An aspartate on a surface helix, with alanines and aromatic residues nearby, marks this site on holo-ACP synthase from Euryarchaeota. The binder is an antibody Fv, numbered sequentially along each chain. Its structures and outcomes come from a structural model: they are plausible, but untested by experiment.

Target sequence: MALREFLGIGCDVEETGRFHLDRTKDAKFLCRFFTAAELDYCFSFEDPAPHLAARYCAKEAVEKALGAAGEEPVEYEDIEIENHSSGAPFITILAKRENLNKKYTIRVSMSHCRTTAMAIATVSILPGEDP

Starting design: VH: QVQLTESGPGLVAPSQSLSITCTVSGFSVEDSVMHWVRQPPGKGLEWLVVIRIGGGTYYNSALKSRLSISKDNSKSQVFLKMNSLQTDDTAMYYCARDHAMQYWGQGTTLTVSS VL: DIELTQSPATLSVTPGDSVSLSCRASQSVHKFLHWYQQKSHESPRLLIKYATTLESGIPSRFSGSGSGTDFTLSINSVETEDFGMYFCQQSLYSERTFGGGTKLEIK

Predicted complex (target, then binder):
């Protein structure tokens, strides 16, 4: 029986009002911080702002958790949040730093209300054999 | 498993109206972005319309006056209606799911002819 | 309206060749560009989403590159099942558009 070793944790909170943005007029700004897949998901809702804010929080939380684990910063566009069929979020590190996906288990949880979004992330390893 | 199946009238006279149904299984229409796309014989793909998760719709501007899309979440169905059919509306009609049209039905042929 | 121009219109190759197909947008679509394959008498199949992401179940010989206005679909070592039509499609703007297609045919 192997126990998980936690190497870092991070969290972030953000006002949703910052993210009342237009998909096309603000595309240059949005694409700096979000992947196209994330933008498609968020803008599929009538009010995208809480969903954008939550993902921004998730990226900040992941950066803090990776930093606590000793890693150099990862660009926001290379941190992608997706959802399992269950609706639970998960993250994938893209492009230049994709090796981090094999090195760590990175988990994220997000929540929002109308005015506030938050996220928490953990970075851990499972010594020994894969689950 | 995800499946999409289009059904429609097959042959319709000019000036009449079309109603095509996309019946889905393996996912929730309520939680999906759904599209209609057509392909005239021997030609390329023409996007027609999307209905988003919240029910918002966007239409091909050249056809907007003749198209409507709706869905019935409890029946797992998406509907395309098109009025004032002409012979150049003859095409294969596909429904497709997701932002990057990951899943497609096999299509249903509409022929508009006297 | 966003126009997508695909080139060449037809590409004749021998199995084993590596090829590149071009899609050019009339204005920036950022990474909101997708590639589809359509074989004779079949529905389109998604190959690449968001310019560079390989769809699950698609062979790794397919890859996508580009951002903004210029996009490329590459096929490393074409196989006989790869012949058919290839379409690009943008989804940045609410009114989606498809390119005119490139036909990949056996030489």
């Amino acid at each position: 029986m192997a126990l998980r070793e936690f190497l870092g944790i991070g969290c972030d909170v953000e006002e949703t009002g910052r993210f009342h943005l237009d998909r096309t007029k603000d595309a240059k700004f949005l694409c700096r911080f979000f992947t196209a897949a994330e933008l498609d998901y968020c803008f599929s809702f009538e009010d995208p702002a809480p969903h954008l804010a939550a993902r921004y929080c998730a990226k900040e939380a992941v950066e803090k958790a990776l930093g606590a684990a000793g890693e150099e910063p990862v660009e926001y566009e290379d941190i992608e949040i997706e959802n399992h069929s269950s609706g639970a979020p998960f993250i994938t590190i893209l492009a230049k730093r994709e090796n981090l996906n094999k090195k760590y288990t990175i988990r994220v949880s997000m929540s929002h209300c109308r005015t506030t979004a938050m996220a928490i992330a953990t970075v851990s390893i499972l010594p020994g054999e894969d689950p | 498993q995800v499946q999409l199946t289009e059904s429609g009238p097959g042959l319709v006279a000019p000036s009449q109206s079309l109603s095509i149904t996309c019946t889905v299984s393996g996912f929730s229409v309520e939680d999906s972005v759904m599209h209609w796309v057509r392909q005239p014989p021997g030609k390329g793909l023409e996007w027609l319309v999307v209905i988003r998760i919240g029910g918002g719709t966007y239409y091909n501007s050249a056809l907007k006056s003749r198209l409507s899309i709706s869905k019935d979440n409890s029946k797992s169905q998406v509907f395309l209606k098109m009025n004032s059919l002409q012979t150049d509306d003859t095409a294969m009609y596909y429904c497709a799911r997701d932002h990057a049209m990951q899943y497609w039905g096999q299509g249903t042929t509409l022929t508009v002819s006297s | 309206d966003i126009e997508l121009t695909q080139s060449p219109a037809t590409l004749s190759v021998t199995p084993g060749d590596s090829v590149s197909l071009s899609c050019r947008a009339s204005q920036s679509v950022h990474k909101f560009l997708h590639w589809y394959q359509q074989k004779s008498h079949e529905s389109p199949r998604l190959l690449i989403k968001y310019a560079t992401t390989l769809e699950s179940g698609i062979p790794s010989r397919f890859s996508g590159s580009g951002s903004g206005t210029d996009f490329t679909l590459s096929i490393n070592s074409v196989e006989t099942e790869d012949f058919g039509m290839y379409f690009c499609q943008q989804s940045l703007y609410s009114e989606r558009t498809f390119g005119g297609g490139t036909k990949l045919e056996i030489k």

The aspartate is Asp40, in a helical stretch running from Ala36 to Ser44. Target Arg23 and Thr24 lie in a loop, followed by helical Ala27, Lys28 and Cys31. Each trial is compared with the working design, the best so far.

## Trial 1: The tyrosine at Asp40

Heavy-chain G54S joins light-chain Y50R and L92M. Gly54 grazes target Ser44 and Glu46, Tyr50 lies against Ala36, Ala37 and Asp40 while hydrogen-bonding to Asp40, and Leu92's backbone bonds to Arg23.

Computed binding falls sharply, and the model cannot place the antibody reliably. Arginine could pair with aspartate, but probably covers the alanines less well than a flat ring. The other substitutions may share the blame.

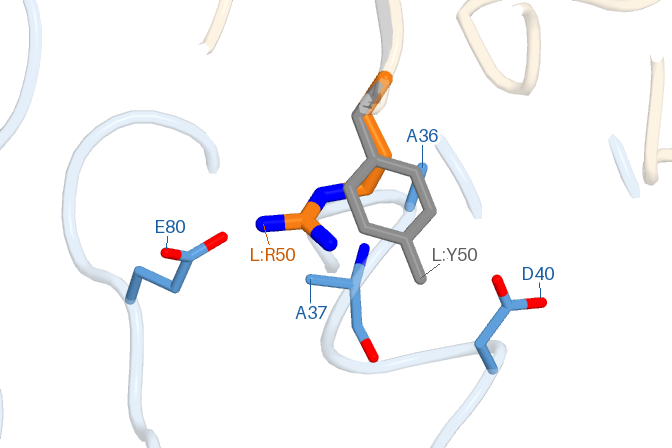
Light-chain Y50R, overlaid on the earlier pose near target Ala36, Ala37, Asp40 and Glu80, with the old side chain gray, the new one orange and the target blue. Throughout, dashed lines are the polar contacts of just the one model drawn; only those that persist from model to model count as bonds in the text.

## Trial 2: Proline in CDR-H2

Heavy-chain I53P comes with light-chain S91V and R96Y. Ile53 rests on target Ser44, Ser91's backbone bonds to Arg23, and Arg96 has no consistent contact.

The variant ranks far worse, with no dependable pose. Branched, nonpolar valine may suit the surroundings of Arg23 poorly, though no single cause is isolated.

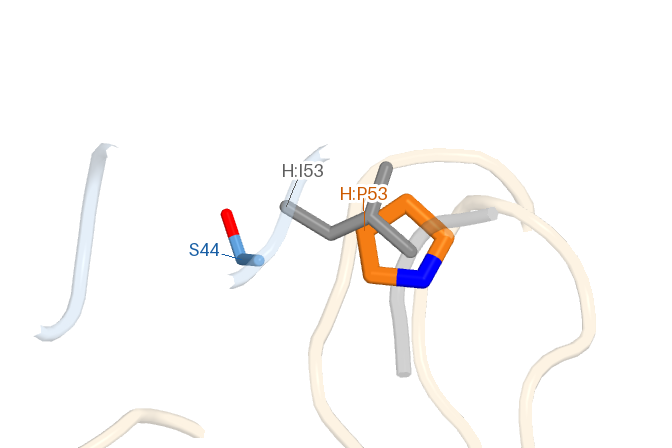
Heavy-chain I53P beside target Ser44, overlaid on the earlier pose.

## Trial 3: Serine and arginine

Heavy-chain I53S shrinks the side chain on target Ser44, and light-chain Y50R again replaces the ring over Ala36, Ala37 and Asp40.

Computed binding drops steeply and the placement is uncertain. Y50R is shared with trial 1, suggesting that opposite charge alone cannot replace tyrosine at Asp40.

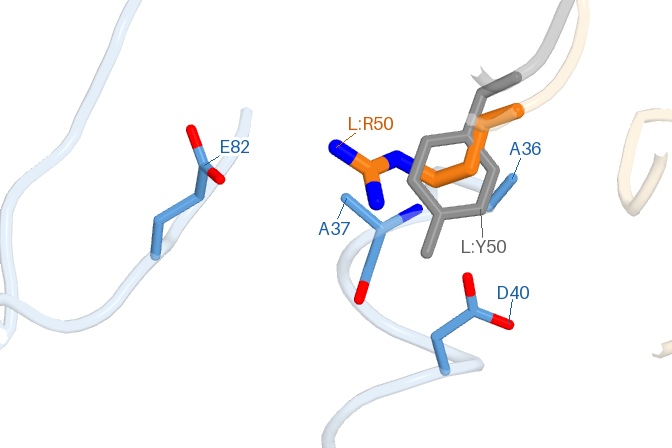
Light-chain Y50R with target Ala36, Ala37, Asp40 and Glu82.

## Trial 4: Hydrophobic side chains

Heavy-chain I53W and light-chain Y50I and S91Y alter the residues that meet target Ser44, the Ala36–Asp40 patch and Arg23, respectively.

This combination ranks far worse and yields no trustworthy complex. Isoleucine cannot hydrogen-bond to Asp40 through its side chain, and either new ring could crowd the interface.

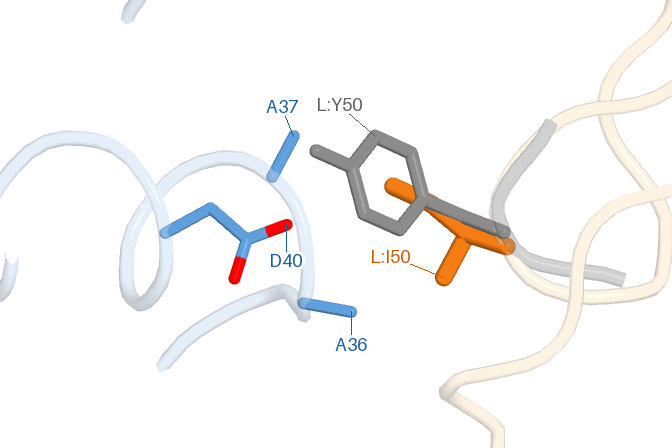
Light-chain Y50I, overlaid on the earlier pose at target Ala36, Ala37 and Asp40.

## Trial 5: Light-chain rings

The light chain takes H30F, Y50F and L92Y. His30 sits against target Ala27 and Cys31, Tyr50 bonds to Asp40, and Leu92's backbone bonds to Arg23.

Computed binding goes down heavily, leaving the pose unresolved. Y50F removes only a hydroxyl, which hints that the bond to Asp40 matters, but the accompanying rings could also be responsible.

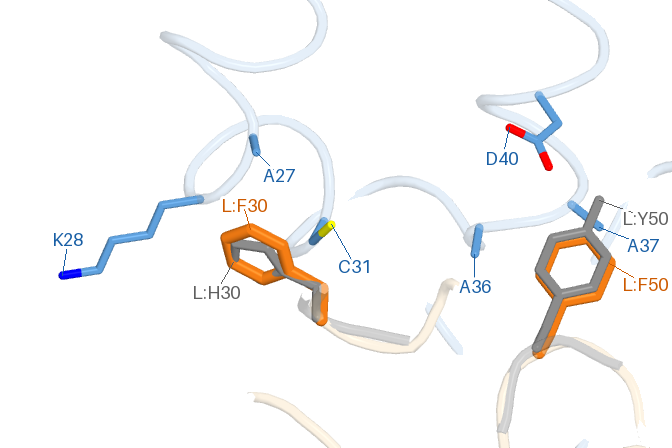
Light-chain H30F and Y50F, overlaid on the earlier pose with target Ala27, Lys28, Cys31, Ala36, Ala37 and Asp40.

## Trial 6: Aspartate in CDR-L3

Heavy-chain I53L and G54N accompany light-chain K31H and S91D. Ile53 rests on target Ser44, Gly54 brushes Ser44 and Glu46, Lys31 brushes Ala36, and Ser91's backbone bonds to Arg23.

The design ranks far worse and has no convincing placement. The new aspartate may be repelled by target Asp40, or the heavy-chain loop may need its glycine.

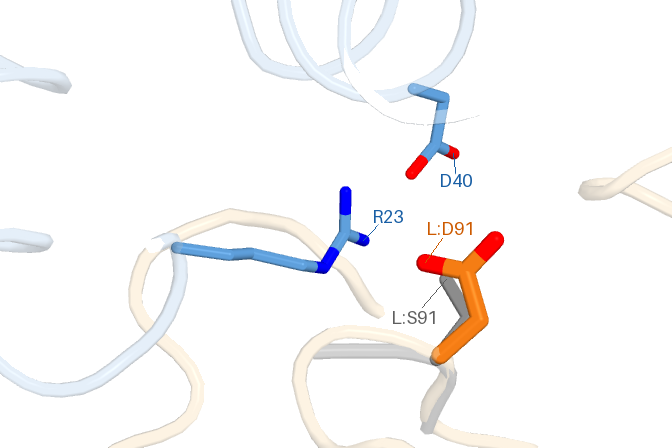
Light-chain S91D, overlaid on the earlier pose near target Arg23 and Asp40.

## Trial 7: The interface rim

Heavy-chain V33Q and G54Y and light-chain K31L all replace peripheral residues. Val33 lightly touches target Ser44, Gly54 skims Ser44 and Glu46, and Lys31 skims Ala36.

A large fall in computed binding follows, without a reliable pose. Such light contacts explain little, though Gly54 may allow a turn that other residues strain. The starting design remains the working design.

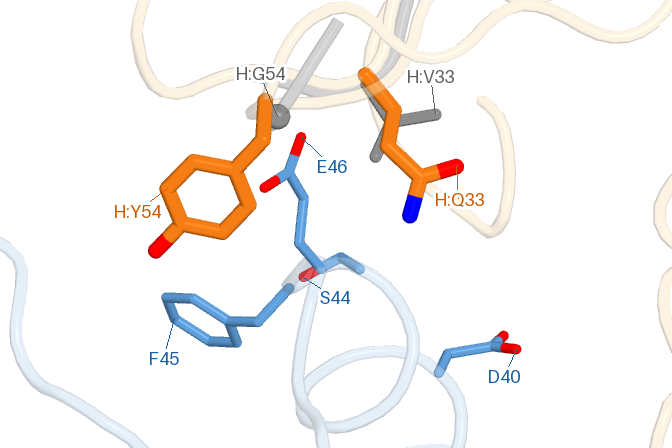
Heavy-chain G54Y and V33Q, overlaid on the earlier pose with target Asp40, Ser44, Phe45 and Glu46.

## Trial 8: Phenylalanines and an amide

Heavy-chain R52F and H99F are combined with light-chain S91N. Arg52 hydrogen-bonds to the backbone of target Phe43, His99 leans on Asp40, and Ser91's backbone bonds to Arg23.

Computed binding goes up, and all three substitutions enter the working design. Phe52 gives up the Phe43 bond and rests on Ser44, while Phe99 spreads across Asp40, Tyr41 and Ser44. Asn91 keeps the Arg23 bond and adds one to Asp40. Broader helix coverage and a neutral donor for the carboxylate could both help.

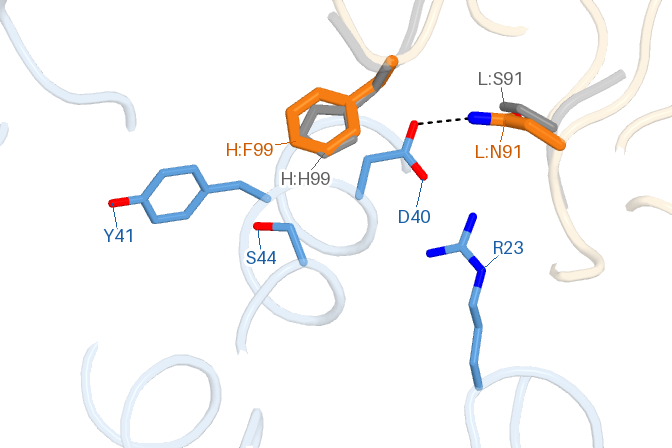
Heavy-chain H99F and light-chain S91N with target Arg23, Asp40, Tyr41 and Ser44.

## Trial 9: Revisiting the same positions

Heavy-chain F52E and I53P accompany two reversions, heavy-chain F99H and light-chain N91S. Phe52 rests on target Ser44, which Ile53 now only grazes. Phe99 covers Asp40, Tyr41 and Ser44, and Asn91 bonds to Arg23 and Asp40.

The ranking is about unchanged, and the working design stays. Glu52 and Pro53 make no lasting contact, His99 reaches only Asp40, and Ser91 keeps only the Arg23 bond. These losses cost surprisingly little, so trial 8's gain may owe something to removing Arg52. Pro53's tolerance here also shifts suspicion in trial 2 toward the light chain.

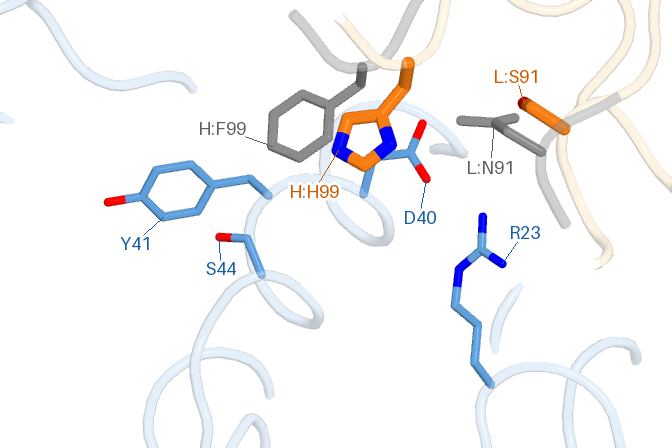
Heavy-chain F99H and light-chain N91S with target Arg23, Asp40, Tyr41 and Ser44.

## Trial 10: Two positions without contacts

Heavy-chain G56R and light-chain V29I replace residues that do not consistently touch the target.

The pair ranks better and is carried forward. Arg56 hydrogen-bonds to the backbones of target Phe43 and Ser44, while Ile29 makes no steady contact. Arginine is the likelier contributor, since carbonyls at a helix end are free to accept its hydrogen bonds, but it is not tested alone.

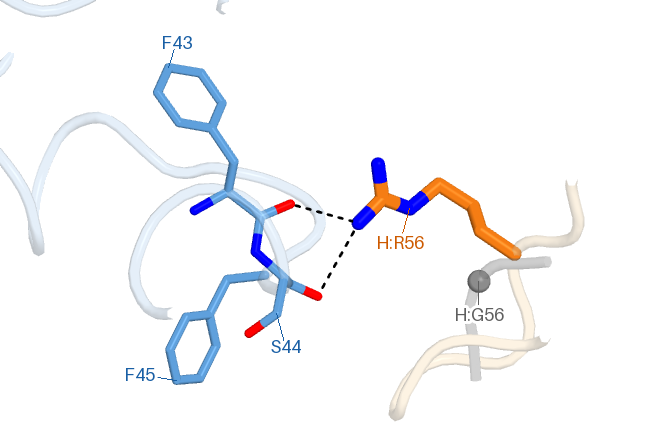
Heavy-chain G56R with target Phe43, Ser44 and Phe45.

## Trial 11: Redistributing aromatics

Heavy-chain F52W joins light-chain H30F, F32S and L92Y. Phe52 meets target Ser44, His30 lies along Ala27, Lys28 and Cys31, Phe32 spans Arg23, Ala36, Leu39 and Asp40, and Leu92's backbone bonds to Arg23.

Computed binding plunges, and no clear pose emerges. Serine probably leaves a gap where Phe32 bridged loop and helix. H30F and L92Y, shared with trial 5, are also suspects.

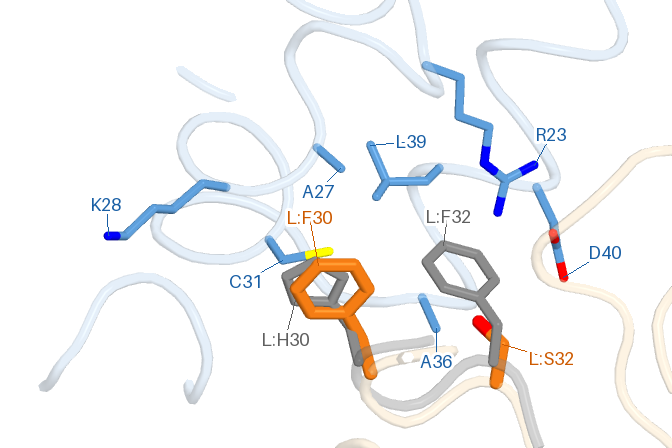
Light-chain F32S and H30F with target Arg23, Ala27, Lys28, Cys31, Ala36, Leu39 and Asp40.

## Trial 12: Tyrosines in the first loops

Heavy-chain S32Y and M34L come with light-chain H30Y. Ser32 and Met34 have no regular target contact, while His30 touches Ala27, Lys28 and Cys31.

This variant ranks worse and is set aside. The new heavy-chain residues remain out of contact, and Tyr30 keeps Ala27 and Cys31 but misses Lys28. Target Arg23 loses light-chain Phe32 and meets light-chain Tyr93 instead. Position 34 usually faces the antibody core, so M34L may shift the fit indirectly.

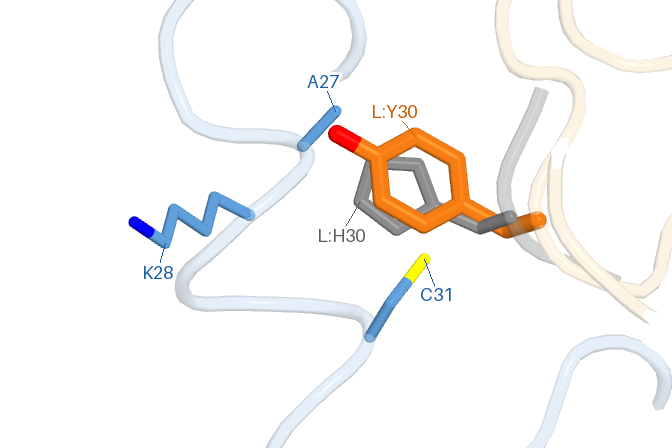
Light-chain H30Y with target Ala27, Lys28 and Cys31.

## Trial 13: The same tyrosines, different partners

Heavy-chain S32Y and light-chain H30Y return, now with heavy-chain I53L and light-chain S94D. His30 touches target Ala27, Lys28 and Cys31, Ile53 grazes Ser44, and neither serine makes a steady contact.

Computed binding rises, and all four substitutions join the working design. Tyr30 keeps those neighbours and hydrogen-bonds to the backbone of Lys28. Leu53 still only grazes Ser44, and heavy-chain Tyr32 and light-chain Asp94 stay out of contact. The new bond may help, but the contrast with trial 12 points to context: keeping Met34, or adding Leu53 or Asp94.

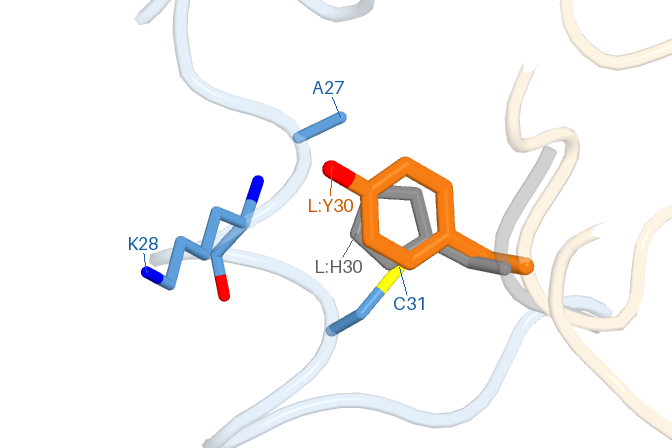
Light-chain H30Y beside target Ala27, Lys28 and Cys31.

## Trial 14: Leucines for phenylalanines

Heavy-chain R56Y and F99L accompany light-chain F32L and L92F. Arg56 bonds to target Phe43's backbone, Phe99 covers Asp40, Tyr41 and Ser44, Phe32 spans Arg23, Ala36, Leu39 and Asp40, and Leu92's backbone bonds to Arg23.

The result ranks far worse, with the complex left uncertain. Leucine is hydrophobic but may lack a ring's reach across this surface, and losing Arg56 could compound the damage.

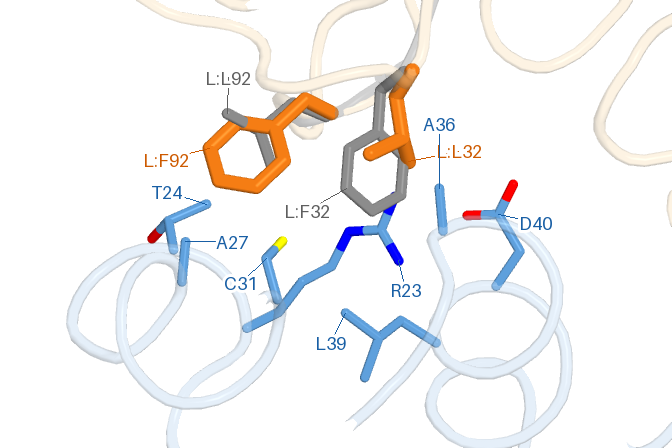
Light-chain F32L and L92F, overlaid on the earlier pose with target Arg23, Thr24, Ala27, Cys31, Ala36, Leu39 and Asp40.

## Trial 15: Both chains around Asp40

Heavy-chain R56W and F99L join light-chain Y50H and Y93S. Arg56 bonds to target Phe43's backbone, Phe99 and Tyr50 both lie against Asp40 and its helix, and Tyr93 rests on Thr24.

Computed binding goes far down, and the model finds no secure placement. Histidine may be too short to reproduce Tyr50's bond to Asp40, although every substitution here disturbs a contact.

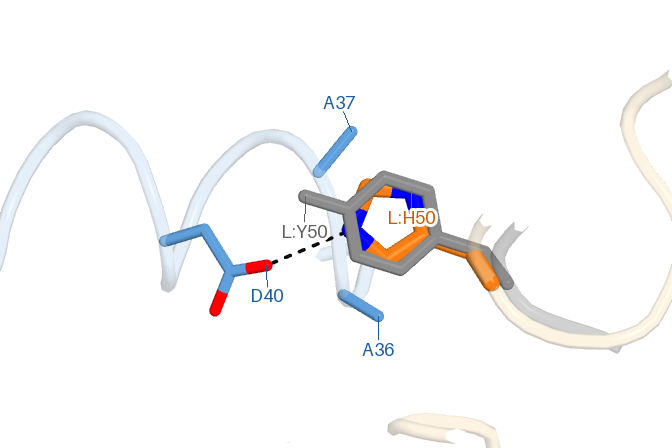
Light-chain Y50H with target Ala36, Ala37 and Asp40.

## What the target wants

The best design comes from trial 13. It ranks far better than the start and has a confidently predicted interface. It carries heavy-chain S32Y, R52F, I53L, G56R and H99F, and light-chain V29I, H30Y, S91N and S94D.

Final design: VH: QVQLTESGPGLVAPSQSLSITCTVSGFSVEDYVMHWVRQPPGKGLEWLVVIFLGGRTYYNSALKSRLSISKDNSKSQVFLKMNSLQTDDTAMYYCARDFAMQYWGQGTTLTVSS VL: DIELTQSPATLSVTPGDSVSLSCRASQSIYKFLHWYQQKSHESPRLLIKYATTLESGIPSRFSGSGSGTDFTLSINSVETEDFGMYFCQQNLYDERTFGGGTKLEIK

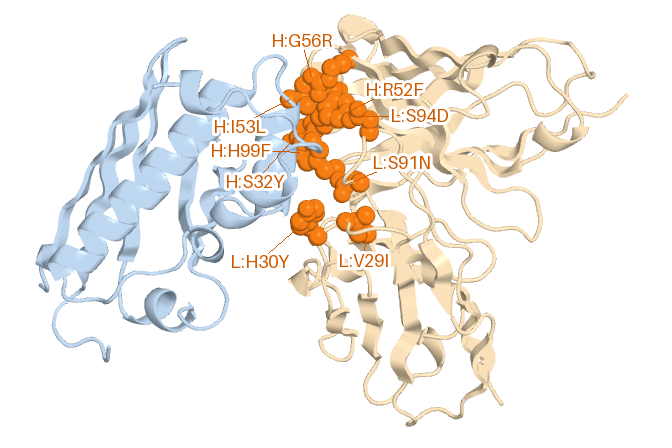
The whole final complex, with the target pale blue, the binder pale orange and side chains that differ from the start as orange spheres.

The predictions favor surrounding target Asp40 with rings and neutral hydrogen-bond donors. On the light chain, that means Tyr50 over Ala36 and Ala37, Phe32 bridging to Arg23, and a small polar residue, asparagine or serine, at 91. The backbones at 91 and 92 hold Arg23, Tyr93 covers Thr24, and Tyr30 can reach Lys28's backbone in a suitable context.

On the heavy chain, the predictions favor Arg56 as a donor to the helix end at Phe43. Phe52 and Phe99 fit around Ser44, but neither appears essential.

Avoid replacing light-chain Tyr50, Phe32 or Leu92, or heavy-chain Gly54 or Arg56, and avoid valine, tyrosine or aspartate at light-chain 91. Every variant that does so shows a large loss in computed binding, though always alongside other substitutions, so each warning remains an inference.